Q: The target is a secondary thiamine-phosphate synthase enzyme from bacteria, and the chain shown may be just one domain of it.

Target sequence: MRTVIVRTQQKDQVVDITDTVEQYLSQEGPEDGLCSIFVANTTCALTTADLDPGTDLDLLDALRHMLPHLSYRHPHDPDHTPDHLLSSIIGPGLVVPYSDRQLMLGTWQSVILVELDGPRERTLHLHAF

The starting binder is a nanobody, numbered straight along its chain.

Starting binder: QVQLVESGGGSVQAGGSLRLSCAASGRDISDYVMAWFRQAPGKERENVAVISRLGRRTYYAESVKGRFTISRDNAKNTVYLQMNSLKPEDTAVYYCAANDGVFNPRPTPEQFDYWGQGTQVTVSS

Folding the sequences together gives this model.
Amino acid sequence: MRTVIVRTQQKDQVVDITDTVEQYLSQEGPEDGLCSIFVANTTCALTTADLDPGTDLDLLDALRHMLPHLSYRHPHDPDHTPDHLLSSIIGPGLVVPYSDRQLMLGTWQSVILVELDGPRERTLHLHAF
Amino acid sequence: QVQLVESGGGSVQAGGSLRLSCAASGRDISDYVMAWFRQAPGKERENVAVISRLGRRTYYAESVKGRFTISRDNAKNTVYLQMNSLKPEDTAVYYCAANDGVFNPRPTPEQFDYWGQGTQVTVSS
């Protein structure tokens, strides 16, 4: 298991973490298996996406337009309730199969961290088994 | 700690090609995300291309996609930018940059800690 810090730079940002995960796989774990990828923070999330130029911005725009404008009941930080909801809806983790120490991704598929309340340091836990 | 030196710039007619090289020393570039940026007179420095540590993933600015190719040879500690079908608007100083952080599809200059001195590329009509 390894913990990695990802430093995001913007309020809303997509970061391609595929390389970070594959660097970990090059150094640790079985040659083939499953890689658990988990972000130990709220207000950000993990998923996969196609990241042609501009597609990252389209994803962020779509996410910001998905939630209805409601009166939220968040007691600690009501201005950030949409950020927490989007994080929960997308999810904090993935399990990705890998072979020959490389993630078994489609040609256009990247593992991404979606930042919704940056700039921040985000904590990734990586575990190959 | 890593030192970056660009080469391969020069003058070329529109439609021509150039290949830029960025030789690194002091540290192994296999630990770094590498990028090319450019700055035209009176404009802000903009990302042209970025390549992951392992060289498996790249992103390009829309203005150069299909014409430029970033590559790396970690054994030679060198990064390249192959520039084809050059246009007058590609005229700029081109900078090599390195970052030991994460691979970002929209890299900004603030994300990079190490920079070369730049090499001039001039494309005449």

What does the site look like?

A: It is a largely acidic and polar patch with a few nonpolar spots. Asp16, Asp19, Glu22 and Asp56 bring negative charge, and Gln9, Gln10, Gln13 and Gln23 bring polar side chains. Val14, Val15, Leu51 and Pro53 are the greasy parts. The nanobody meets this patch with its second and third loops, CDR2 and CDR3. Both the structures and the binding calls here come from computer prediction; none of them has been measured.

Q: Trial 1 pairs R53S in CDR2 with V102H in CDR3. Is predicted binding impaired by these swaps?

A: Yes, badly impaired, and the parent stays as it is. In the parent, Arg53 forms a salt bridge with target Asp19 and a backbone hydrogen bond to it, while Val102 rests against target Val6 and Val15. With both swaps, the model finds no dependable placement. Histidine is more polar than valine and probably suits those two valines less well, though the pair can't be separated.

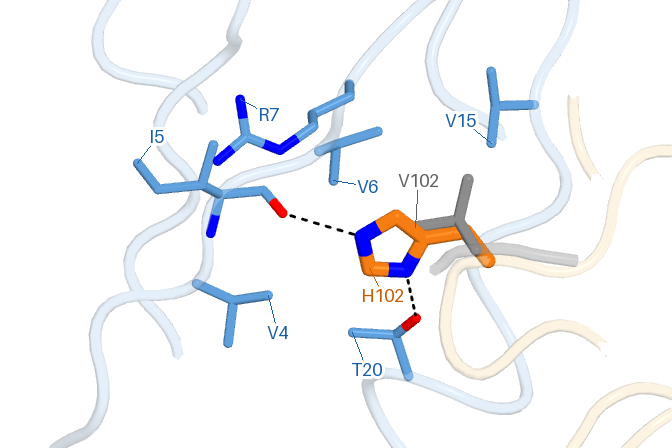
Close-up of V102H, with the old side chain in gray, the new one in orange and target residues, including Val6 and Val15, in blue. Here and below, any dashes link polar atoms that lie close in one sampled model; some don't hold up in repeat predictions, and the text doesn't count them.

Q: Trial 2 brings V102H together with Q111D, also in CDR3. Does this pair impair predicted binding to the target?

A: Yes, severely, so the parent is kept. Val102 has the same two valine neighbours as before, and Gln111 lies against target Gln9. Neither contact can be traced in the variant, because its pose is unreliable. The polarity of histidine may again be a poor match, but Q111D could share the blame.

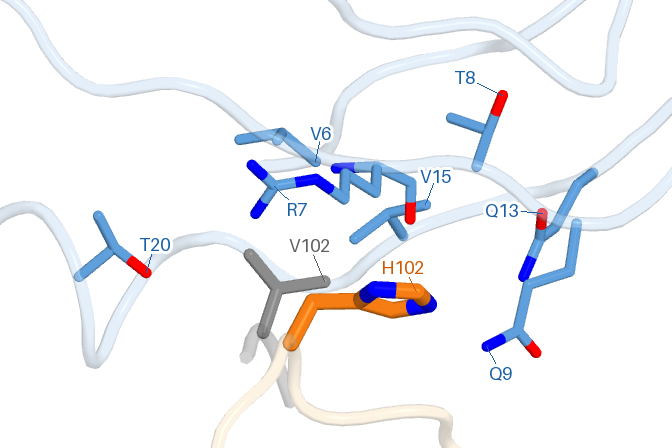
Close-up of V102H in the second trial, with target residues including Val6, Gln9 and Val15.

Q: Trial 3 is a single swap in CDR2, R56Y. How would you characterise its impact on the predicted bound state?

A: The bound state is strongly destabilised, and the parent is unchanged. Arg56 makes a salt bridge with target Glu22 and also touches Gln102. Tyrosine has no positive charge to offer Glu22, which is a likely reason for the loss. Nothing else changes here, so the effect belongs to this position.

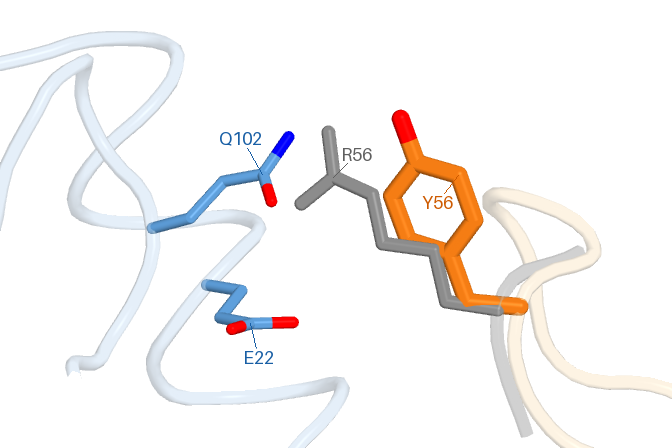
Close-up of R56Y, with target residues Glu22 and Gln102.

Q: Trial 4 changes two neighbours in CDR3, N104R and P105H. Do they weaken or strengthen predicted binding?

A: They weaken it greatly, and the parent stands. Asn104 only grazes target Gln13 and Val14, whereas Pro105 sits firmly against Val14 and Val15. Histidine's greater polarity may fit that nonpolar spot poorly. The arginine next door arrives at the same time, so its share is unknown.

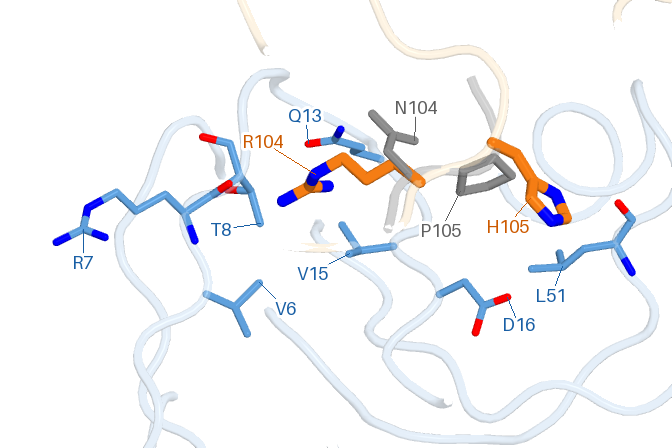
N104R and P105H laid onto the earlier design's pose, with target residues including Gln13, Val14 and Val15.

Q: Trial 5 joins D31K in CDR1 to R106K in CDR3. Is predicted binding impaired?

A: Yes, heavily, and neither swap is carried forward. Asp31 has no lasting contact with the target. Arg106 forms a salt bridge with target Asp56 and packs against Asp56 and Leu57. Lysine keeps the positive charge, so the contacts don't explain why the loss is so large.

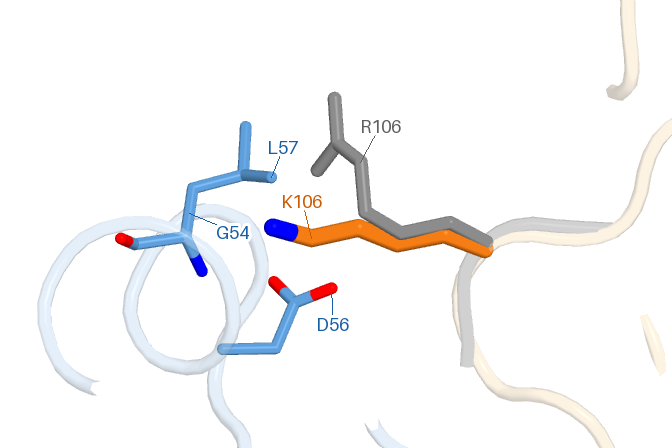
R106K laid onto the earlier design's pose, with target residues Gly54, Asp56 and Leu57.

Q: Trial 6 combines R53I in CDR2 with F103K in CDR3. Does this impair predicted binding?

A: Yes, by a wide margin, so the parent remains. Arg53 loses its side-chain pairing with target Asp19. Phe103 packs on target Asp16, and the two also share a backbone-to-backbone hydrogen bond. Losing the broad aromatic ring at 103 may matter, but the isoleucine at 53 could be just as important.

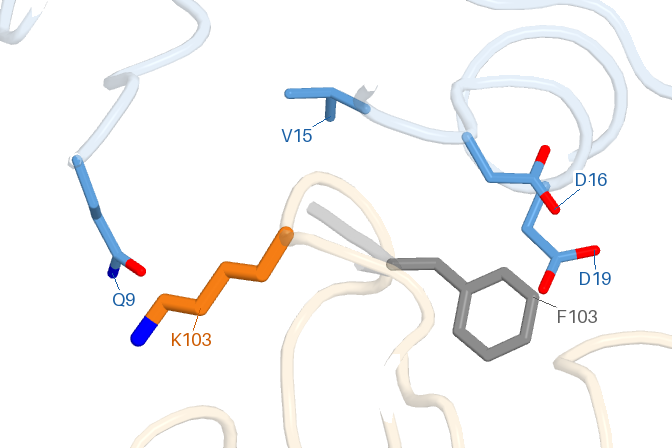
Close-up of F103K, with target residues Gln9, Val15, Asp16 and Asp19.

Q: Trial 7 changes adjacent CDR3 residues, V102K and F103V. What is their impact on the predicted bound state?

A: It is strongly destabilised, and the parent holds. Val102 leaves its nonpolar place beside target Val6 and Val15, and Phe103 gives up its ring over Asp16. A charged lysine next to two valines is a plausible problem. The smaller valine at 103 may be another, and this trial can't rank them.

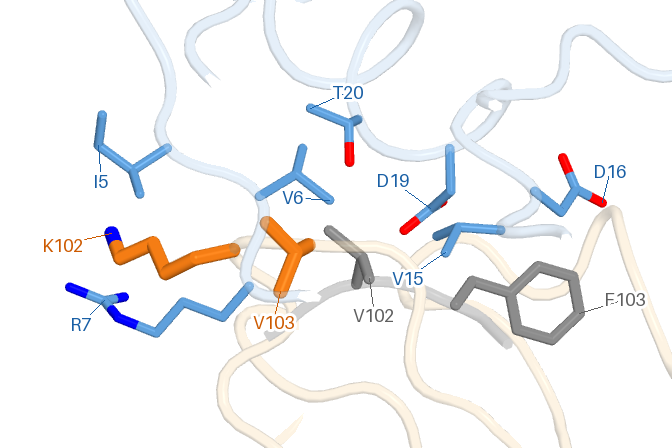
V102K and F103V laid onto the earlier design's pose, with target residues including Val6, Val15 and Asp16.

Q: Trial 8 is R57N alone, in CDR2. Does it weaken or strengthen predicted binding?

A: It weakens it greatly, so Arg57 stays. In the parent, this side chain packs on target Thr18 and hydrogen-bonds to Ser110 and to the backbone of Gln109. Asparagine is polar too, but shorter and uncharged, and it probably can't cover the same ground. As a lone swap, it ties the loss to position 57.

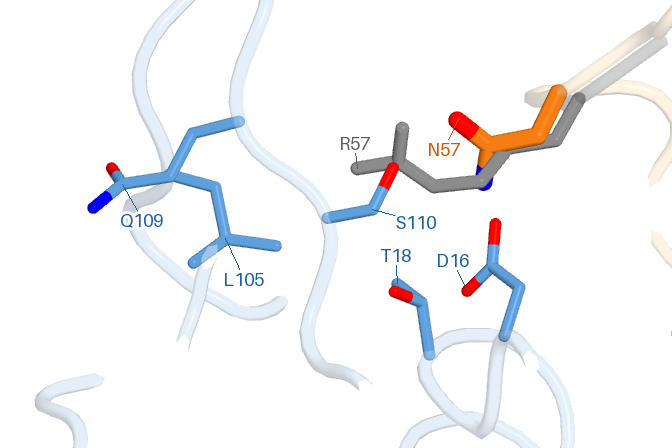
Close-up of R57N, with target residues including Thr18, Gln109 and Ser110.

Q: Trial 9 makes two modest-looking CDR2 swaps, S52T and R53K. Is predicted binding impaired by them?

A: Yes, severely, and the parent is retained. Ser52 packs on target Asp19, and Arg53 both pairs with that aspartate and hydrogen-bonds to it through its backbone. Lysine preserves the charge and threonine the hydroxyl, so the known contacts don't account for so large a drop.

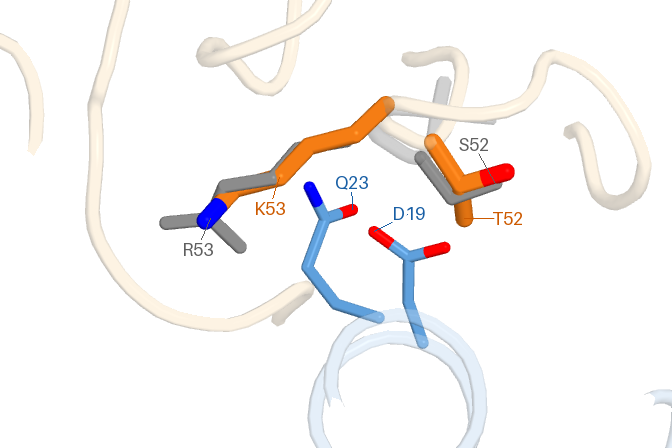
Close-up of S52T and R53K, with target residues Asp19 and Gln23.

Q: Trial 10 replaces two CDR3 neighbours, P105V and R106S. Does that impair predicted binding?

A: No, it improves binding, and both swaps enter the parent. Val105 still touches target Val14 and now reaches Leu51, Asp52 and Asp56, though it no longer packs on Val15. Ser106 trades the salt bridge with Asp56 for hydrogen bonds to Asp56 and to the backbone of Gly54. Nearby, Asn104 gains a hydrogen bond to Gln9, while Arg53 loses its backbone bond to Asp19. The wider nonpolar contact of Val105 may help, but the pair shares the credit.

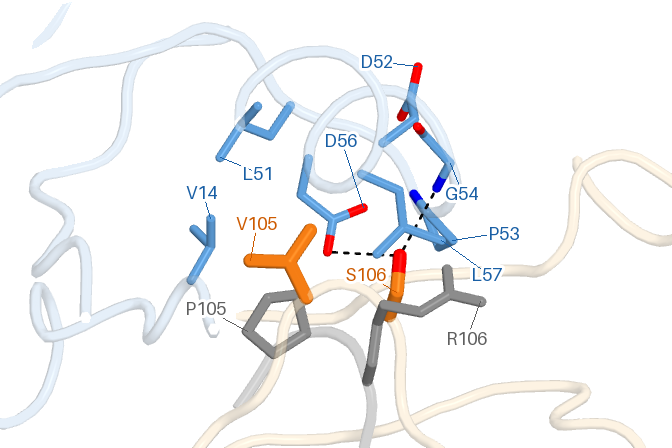
Close-up of P105V and R106S, with target residues including Val14, Leu51, Gly54 and Asp56.

Q: From that new parent, trial 11 tries N104T and S106K in CDR3. How do they affect the predicted bound state?

A: They destabilise it strongly, so Asn104 and Ser106 stay. Asn104 hydrogen-bonds to target Gln9 and Gln13, and Ser106 to Asp56 and the backbone of Gly54. The variant has no trustworthy pose to show what replaces these bonds. Their loss is a possible reason, with no way to tell which swap does more harm.

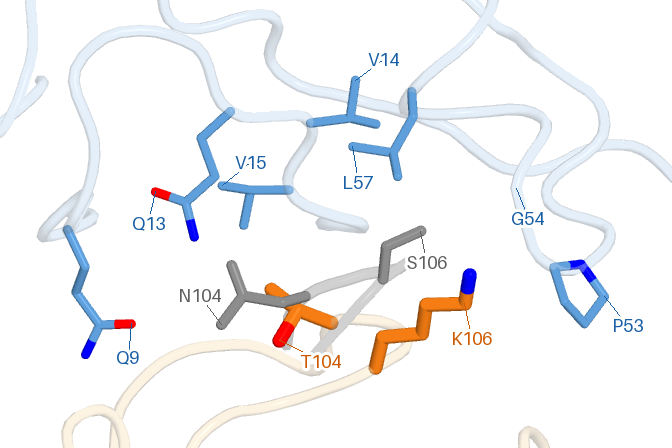
Close-up of N104T and S106K, with target residues including Gln9, Gln13 and Gly54.

Q: Trial 12 is L54Y alone, in CDR2. Does it weaken or strengthen predicted binding?

A: It strengthens it greatly, and Tyr54 joins the parent. Residue 54 keeps its backbone hydrogen bond to target Asp19 and its packing on Asp19 and Gln23. Around it, Arg53 regains a backbone bond to Asp19 but drops a hydrogen bond to Gln23, and Arg56 moves its salt bridge from Glu22 to Asp19. The larger aromatic side chain probably covers Asp19 and Gln23 better than leucine does.

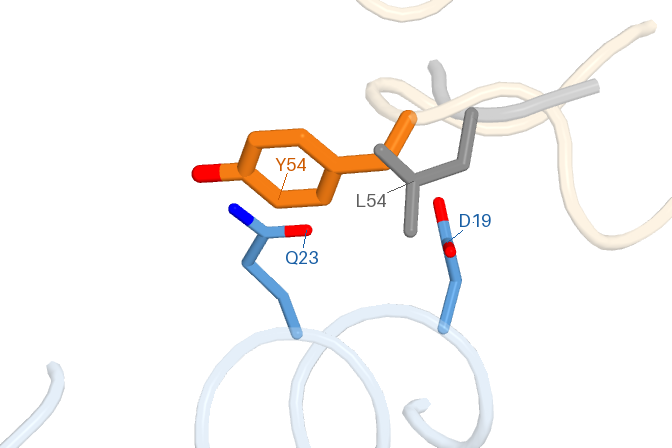
Close-up of L54Y, with target residues Asp19 and Gln23.

Q: Trial 13 links R53N in CDR2 with N104V in CDR3. Is predicted binding impaired?

A: Not at all; it's enhanced, and both swaps are carried forward. Arg53 is by now holding target Asp19 only through its backbone, and Asn53 keeps that bond. Val104 packs on Gln13, which Asn104 merely brushed. Tyr59 gains packing on Pro53 but loses contacts with Asp16, Leu51 and Ser110. The firmer nonpolar packing at 104 may contribute, though neither swap is tested alone.

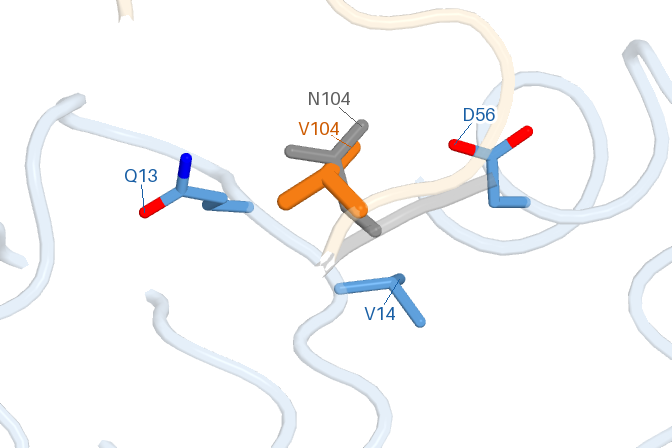
Close-up of N104V, with target residues Gln13, Val14 and Asp56.

Q: Trial 14 pairs Y54K in CDR2 with N99R in CDR3. Does it impair predicted binding?

A: Yes, drastically, so the parent keeps Tyr54 and Asn99. Tyr54 packs on target Asp19 and Gln23, while Asn99 has only a marginal contact with Gln9. Losing the aromatic ring at 54 is a reasonable suspect, but the new arginine at 99 could also disturb the fit.

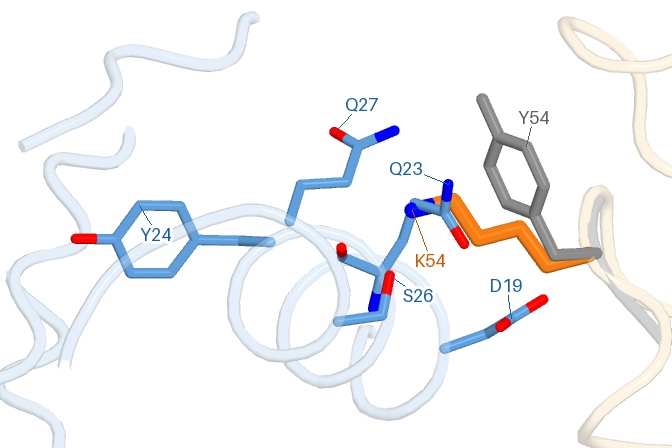
Y54K laid onto the earlier design's pose, with target residues including Asp19 and Gln23.

Q: Trial 15 puts R56K in CDR2 alongside S106M in CDR3. What happens to the predicted bound state?

A: It is strongly destabilised, and the parent stays. This time the pose can be read. Lys56 still packs on target Asp19 and Glu22, but the salt bridge with Asp19 and the hydrogen bond to Gln23 are gone. Met106 gains packing on Pro53, while Val105 loses contact with Asp56. The missing polar contacts at 56 may explain much of the drop, though S106M can't be cleared.

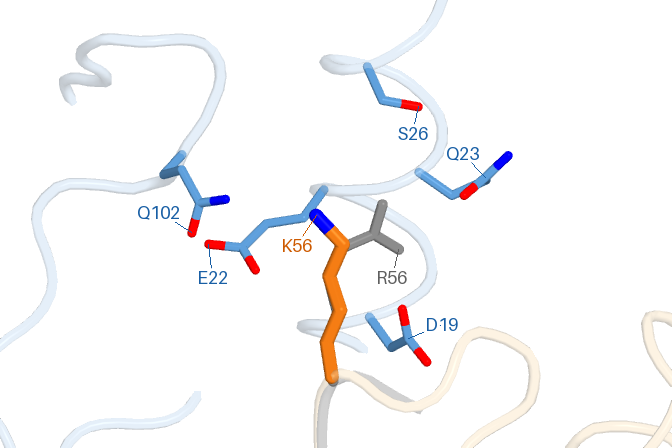
Close-up of R56K, with target residues including Asp19, Glu22 and Gln23.

Q: Trial 16 combines S52H in CDR2 with V104T in CDR3. Does it weaken or strengthen predicted binding?

A: It weakens it greatly, and neither swap is kept. Ser52 hydrogen-bonds to target Asp19 and packs on it, and Val104 packs on Gln13. Histidine is much bulkier than serine and may not fit so close to Asp19. Threonine at 104 is more polar than valine, so it may add to the loss.

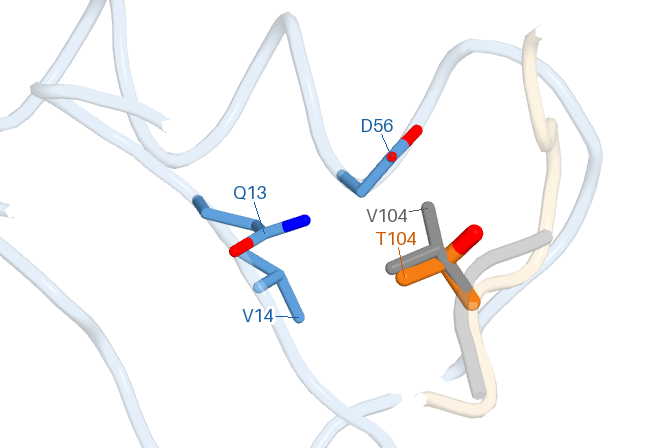
Close-up of V104T, with target residues Gln13, Val14 and Asp56.

Q: Trial 17 is Y54A alone, in CDR2. Is predicted binding impaired?

A: Yes, plainly impaired, and Tyr54 stays. Ala54 keeps the backbone hydrogen bond to target Asp19 but loses the packing on Asp19 and Gln23. Tyr59 regains contacts with Asp16 and Leu51, yet these don't make up for it. The lost aromatic surface is the likely reason, and no second swap clouds the reading.

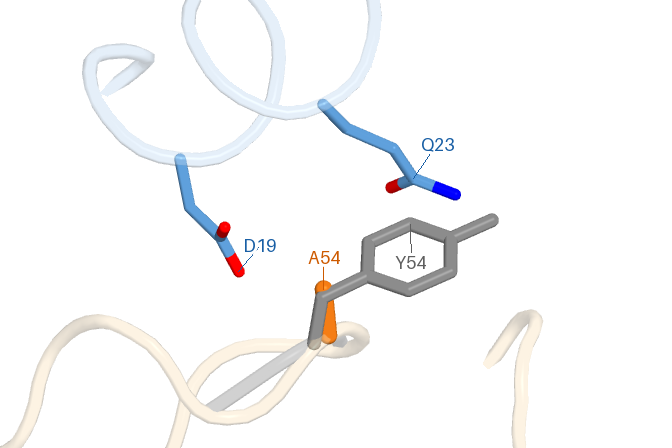
Close-up of Y54A, with target residues Asp19 and Gln23.

Q: Which design is the overall best?

A: It is the parent from trial 13, which carries R53N, L54Y, N104V, P105V and R106S. It is predicted to bind far better than the start.

Final binder: QVQLVESGGGSVQAGGSLRLSCAASGRDISDYVMAWFRQAPGKERENVAVISNYGRRTYYAESVKGRFTISRDNAKNTVYLQMNSLKPEDTAVYYCAANDGVFVVSPTPEQFDYWGQGTQVTVSS

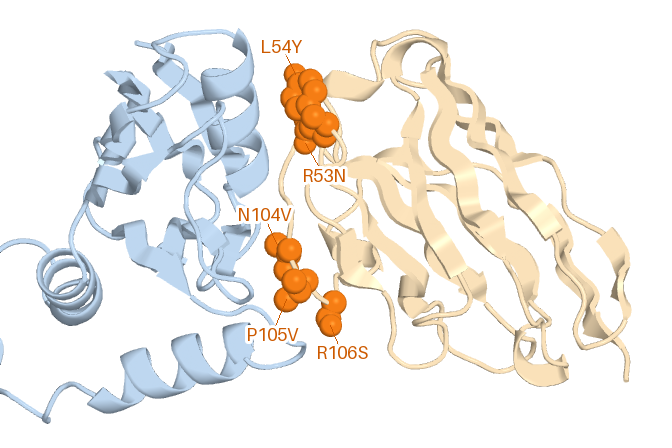
The whole final complex, with the target in pale blue, the binder in pale orange and the side chains that differ from the start as orange spheres.

Q: What does this target want from a binder?

A: The predictions favor a CDR2 that grips the acidic side of the site. Position 54 wants an aromatic side chain over target Asp19 and Gln23: tyrosine beats both leucine and alanine in single swaps. Arginine suits 56, where it reaches Asp19, Glu22 and Gln23, and 57, where it meets Asp16 and Thr18. Tyrosine at 56 and asparagine at 57 each fail alone, and lysine at 56 does badly in a pair. Small Ser52 is best left alone, and Asn53 works while its backbone holds Asp19.

CDR3 supplies the less polar contacts. Val102 sits by Gln9 and Val15, Phe103 by Asp16, Val104 by Gln13, and Val105 by Leu51 and Asp56. The predictions advise against histidine or lysine at 102, loss of the aromatic ring at 103, and histidine at 105. Serine at 106 arrives with a gain, whereas lysine there fails in two different pairs. All these CDR3 lessons come from paired swaps, so they are weaker guides than the single swaps at 54, 56 and 57.